The target is a DUF4177 domain-containing protein from Bequatrovirus. The site in question spans a helical stretch and the neighboring strands, which together form a hydrophobic patch bordered by charged side chains and exposed backbone.

Target sequence: MMTRYEYKLVSASLSLFRKGEEALNEYGKEGWRFVTVEAGKAVFEREITKDEVFLTYIENDFGRDNVIAVHRKQSDSENFMREKENTCKDEGFPYGFRIERHDVK

The starting design, an 88-residue minibinder: SSKVDKLLEKAKKLIKKILDDNKDTDDFDGVNKDDIKELSSLFEQVAKEDPDKVDDRKKRQYEKNKSKGPSSPDFLIALMIILIILMN

Predicted structure:
Amino acid sequence: MMTRYEYKLVSASLSLFRKGEEALNEYGKEGWRFVTVEAGKAVFEREITKDEVFLTYIENDFGRDNVIAVHRKQSDSENFMREKENTCKDEGFPYGFRIERHDVK
Amino acid sequence: SSKVDKLLEKAKKLIKKILDDNKDTDDFDGVNKDDIKELSSLFEQVAKEDPDKVDDRKKRQYEKNKSKGPSSPDFLIALMIILIILMN
């Protein structure tokens, strides 16, 4: 198994820090980790997760179904589908749902 | 702990002072060198008080950039980034 990384280079100036810890916290929320500083540039890395999306379909009586959501995380797609299934059960609607994983190139 | 939190709060205030003192420029040339030394001292105190919070990777980046000398902006850049990371 090979862990792959992508890199972000940020030309650092005082204006970067005037946005404060909020700006750097946004990098952390997106998975960026500080690596080093070289020649005035801050270098961040993050692990490449699979470049994939999860499509949630509502199933109809006549074949191929409609996409009702797209998610980057499998857990988000599963939560969305569960909520839709619960709503349909509560309201008496006979709709089915499924999730398909698709690689994005 | 509480002592590390106080040190980091001092560092946060000093970073704000540096930014306010230099609000009319984006380059690091005008930053007061005594403020940089004080910020460096605060980092070293945090590293001493809580060695687990300041891991070997952060220590190596600190020392690497410190050794680049005062004409390079890289020490202050690394120091500010590392301290902001430690504050969160």

Structures and effects on binding alike come from computation here, and none has been measured.

In the starting model, the binder's fourth helix lies across target F17, L24, F34 and V37. Its first helix and the following loop meet target L14, F17 and R18, while its third helix runs along the target strand from R33 to E38. Each variant makes a replacement in the binder and is compared with the best design so far.

The first variant, L19D, has weaker predicted binding. The leucine, in the first helix, rests against target L14, F17 and R18. Aspartate forms a salt bridge with R18 but loses the other two, which suggests that the charge pair does not repay the lost hydrophobic contact.

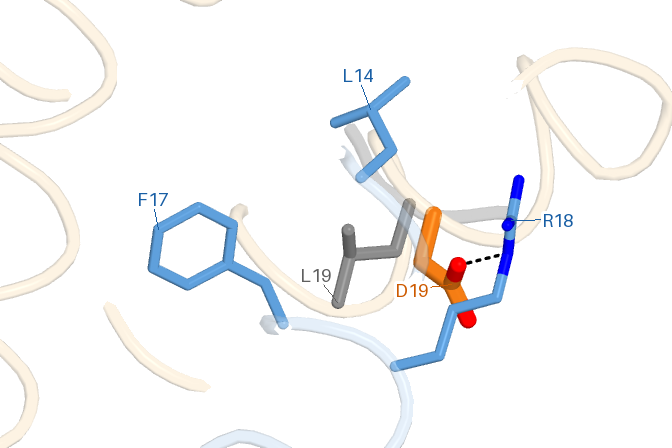
L19D beside target L14, F17 and R18, with the old side chain in gray, the new one in orange and target residues in blue. The close-ups each come from a single predicted structure, whose polar contacts are dashed; the discussion ignores those that don't recur across predictions.

I77V, in the fourth helix, is predicted to diminish binding. Isoleucine fits against target A12, V37 and G40, whereas the shorter valine gives up G40 and touches F17. Glycine has no side chain, so covering it may take a precisely placed group from the binder.

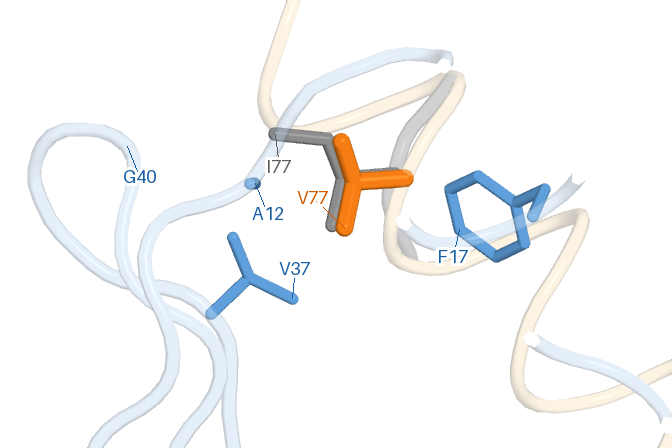
I77V with target A12, F17, V37 and G40.

With I82R, predicted binding is essentially unchanged. This fourth-helix position trades packing against target F34 for a hydrogen bond to its backbone, while binder K12 and Q61 lose some contacts. With no net gain, isoleucine stays.

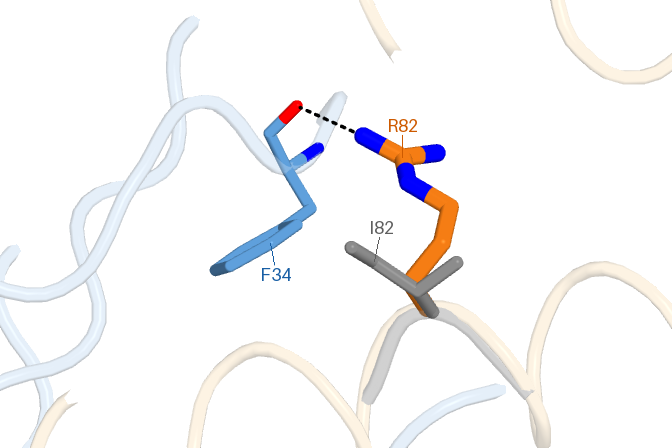
I82R next to target F34.

The loop replacement T25S is predicted to be tolerated. Both residues hydrogen-bond to target R18 through their own backbone, so threonine's extra methyl group probably matters little.

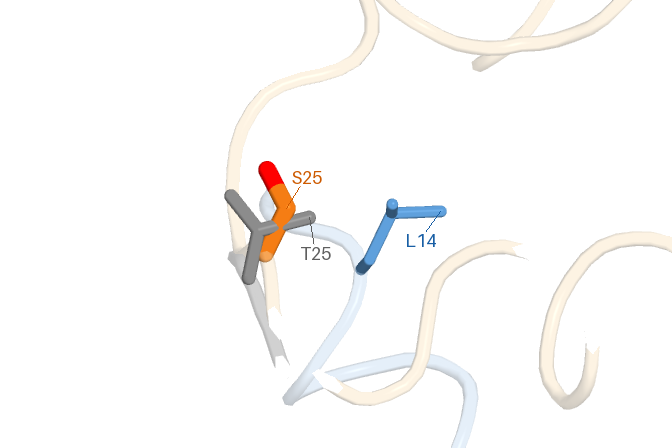
T25S near target L14.

I77L is expected to be a weaker binder. Leucine keeps target A12 and V37 and adds F17, K41 and A42 but, like valine, loses G40. Touching more residues need not mean fitting better, and isoleucine's particular shape seems to suit this spot.

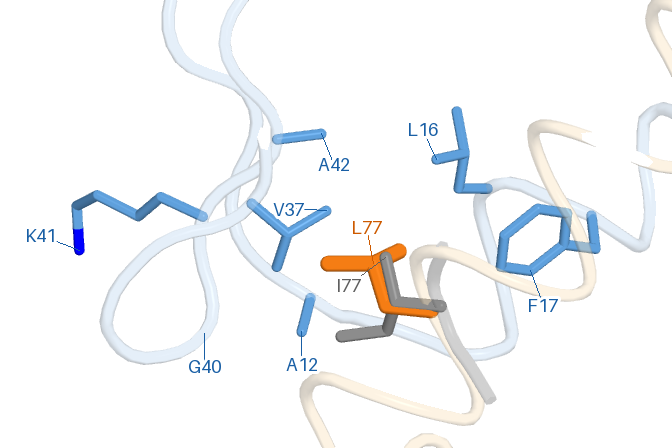
I77L among target A12, F17, V37, G40, K41 and A42.

D26E leaves predicted binding about the same. The loop aspartate makes a backbone-to-backbone hydrogen bond with target L14 and a salt bridge with R18. Glutamate preserves both and adds hydrogen bonds to target S13 and S15, to no evident benefit.

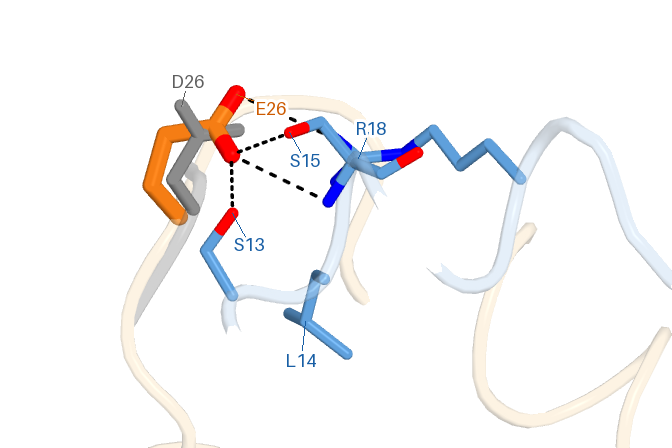
D26E with target S13, L14, S15 and R18.

In the first helix, K12R is also predicted to be tolerated. Arginine carries the same positive charge as lysine and maintains the salt bridge to target E21.

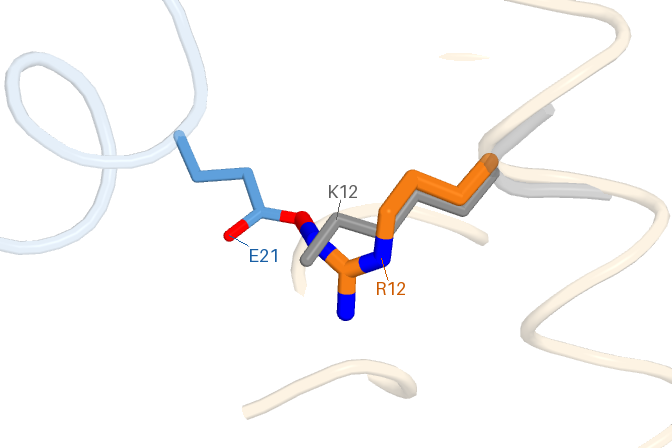
K12R opposite target E21.

Predicted binding is far weaker with D74P. This fourth-helix aspartate lies against target V37 and hydrogen-bonds to the backbone of A39 and G40, despite the like charge of nearby E38. The proline variant cannot be placed reliably on the target, so its contacts are unknown. Proline's side chain cannot form such hydrogen bonds, however, and its ring may also disturb the helix.

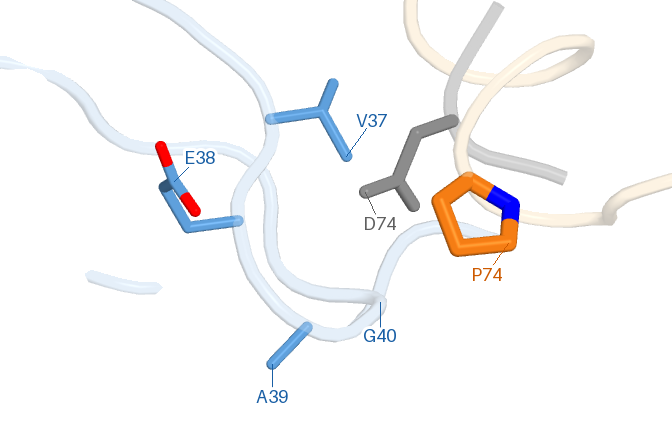
D74P with target V37, E38, A39 and G40.

Back in the loop, D26N makes little difference to predicted binding. Asparagine retains the backbone bond to target L14 and turns the salt bridge with R18 into a hydrogen bond. The negative charge thus appears dispensable.

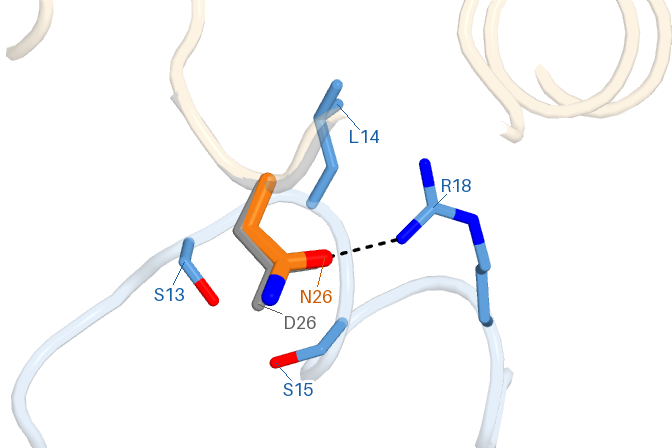
D26N alongside target S13, L14, S15 and R18.

Predicted binding is likewise unchanged by D24N. Either loop residue only grazes target R18, leaving little to gain or lose. The starting sequence is still the best design so far.

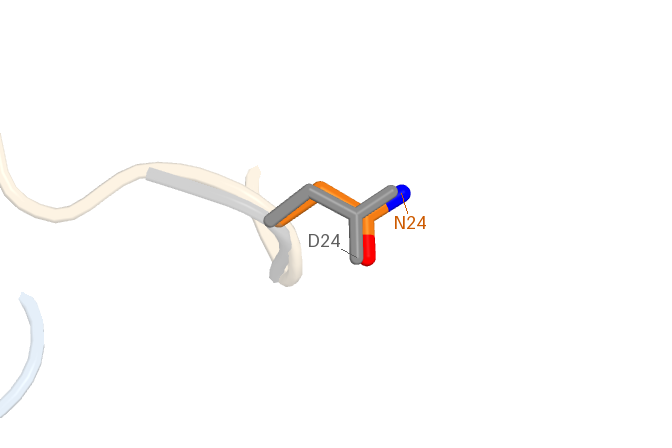
D24N, with no target residue close enough to draw.

I84Y, in the fourth helix, is predicted to boost binding. Isoleucine contacts target F17, E21 and L24. Tyrosine keeps these, reaches G20 and hydrogen-bonds to the backbone of F17, plausibly because it pairs a broad ring with a polar tip. Contacts also shift in the third helix, where binder N65 takes over hydrogen bonding to target T36 from binder Q61 and K64. I84Y is carried forward.

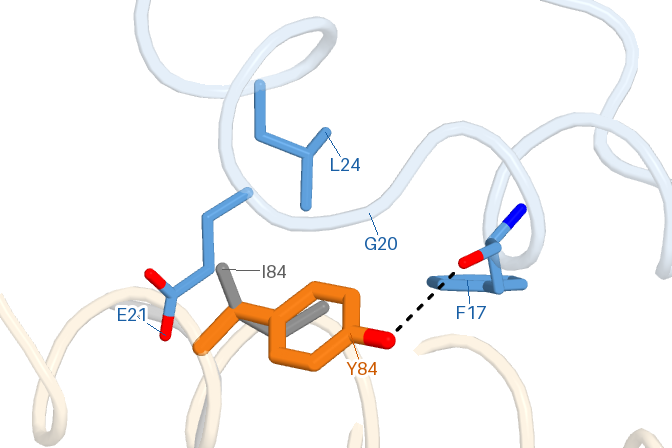
I84Y against target F17, G20, E21 and L24.

On that background, L19M reduces predicted binding. Methionine touches target L14, F17 and R18 just as leucine does, so the contacts do not explain the result. Hydrophobicity alone is apparently not enough, and leucine's branched, less flexible shape may matter.

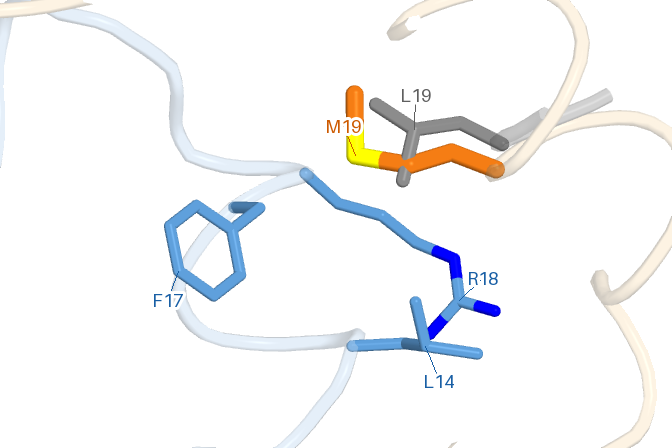
L19M with target L14, F17 and R18.

Predicted binding is stronger with A78Y. The small alanine in the fourth helix hardly reaches target F34 and V37, while tyrosine lies against both and against T36, probably filling unused space over the strand. Elsewhere, binder Q61 regains its hydrogen bond to target T36, although binder L19 and R57 lose some contacts. A78Y joins I84Y in the best design so far.

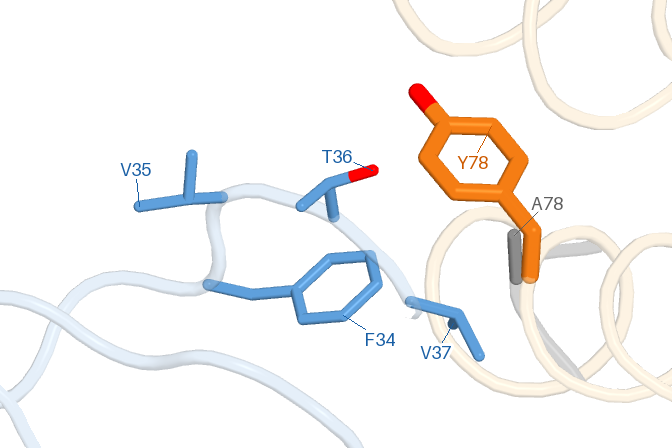
A78Y over target F34, V35, T36 and V37.

L19E is predicted to be damaging. In this background leucine contacts target F17 and R18, and glutamate keeps only F17, forming no salt bridge with R18. As with aspartate, a charged group seems a poor substitute for leucine's nonpolar packing.

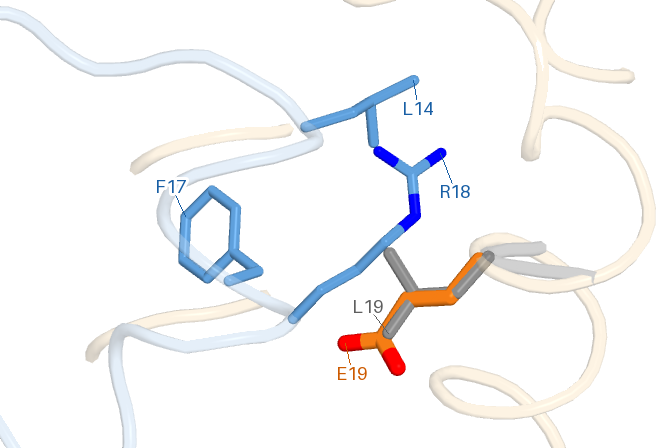
L19E near target L14, F17 and R18.

I81K sharply reduces predicted binding. The isoleucine sits in the middle of the fourth helix, against target F17 and F34. Lysine still touches both and also reaches target F44, but this puts a charge among phenylalanines with no salt bridge to the target. The cost of taking that charge out of water is the likely problem.

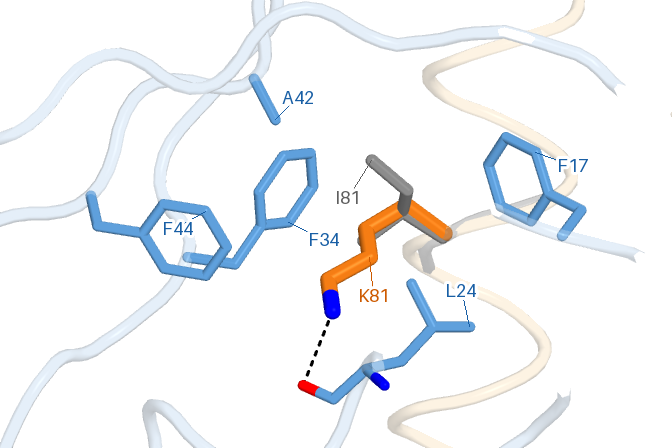
I81K among target F17, L24, F34, A42 and F44.

One helical turn along, I85L is predicted to be tolerated. Leucine rests on target F34 as isoleucine does, suggesting some freedom in hydrophobic shape here. The replacement is not kept.

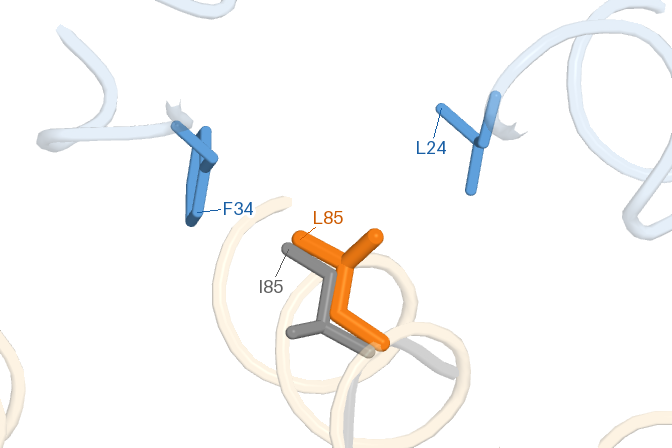
I85L beside target L24 and F34.

K23P has no appreciable effect on predicted binding and is also left behind. Lysine and proline both merely brush target R18, and the loop seems able to accommodate proline's restricted backbone.

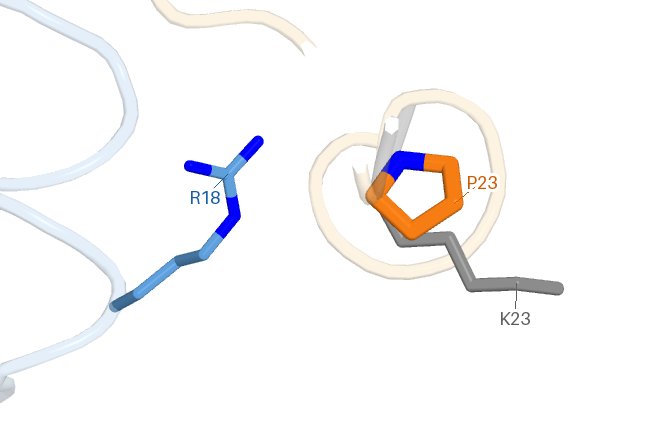
K23P near target R18.

With M80I, predicted binding is improved, and the replacement is kept. Both side chains meet target F17 from the fourth helix, and the visible change is at binder Y84. In the preceding model, that tyrosine hydrogen-bonds to target N25 and the backbone of E21. Now it returns to lie against target F17 and G20 and bond to the F17 backbone. The more rigid isoleucine may therefore help by positioning its neighbor.

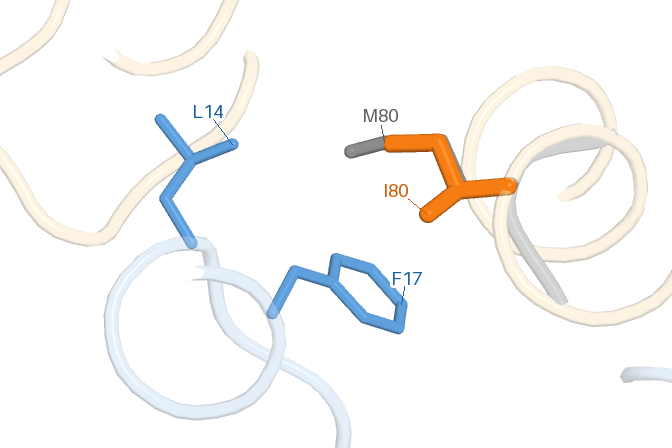
M80I with target L14 and F17.

The best design overall is A78Y+M80I+I84Y. Its interface is modelled with confidence, and its predicted binding is far stronger than that of the starting design.

Final sequence: SSKVDKLLEKAKKLIKKILDDNKDTDDFDGVNKDDIKELSSLFEQVAKEDPDKVDDRKKRQYEKNKSKGPSSPDFLIYLIIILYILMN

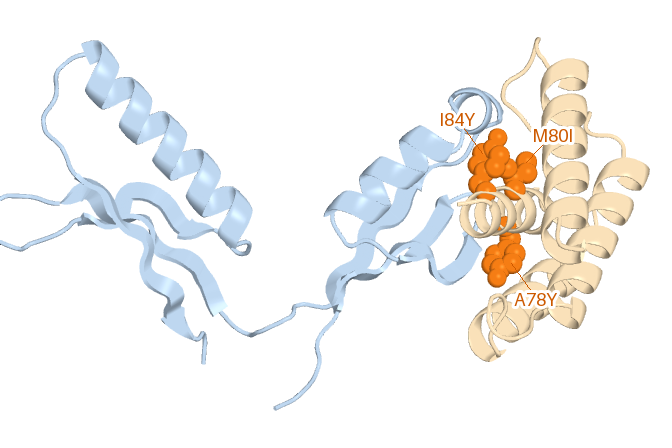
The final complex, with the target in pale blue, the binder in pale orange and the side chains of A78Y+M80I+I84Y as orange spheres.

For this target, the predictions favor a binder helix that covers the patch around target F17, L24, F34 and V37 with closely fitting, uncharged side chains. That means tyrosine at binder position 78 to lie over the strand, tyrosine at 84 to combine packing with a backbone hydrogen bond, and isoleucine at 77, 80 and 81. Binder position 85 accepts isoleucine or leucine, while 19, in the first helix, does best with leucine among the residues tried.

Around that core, the predictions favor keeping binder D74, which bonds to the target backbone at A39 and G40. The binder's third helix supplies polar contacts to target T36, E38 and E45, and binder F28 covers target L14 and F17, though these positions go untested. The replacements tried at binder positions 12, 23 to 26 and 82 make little predicted difference. The things to avoid are lysine at 81 and proline at 74 above all, followed by acidic residues at 19 and even mild changes of hydrophobic shape at 19 or 77.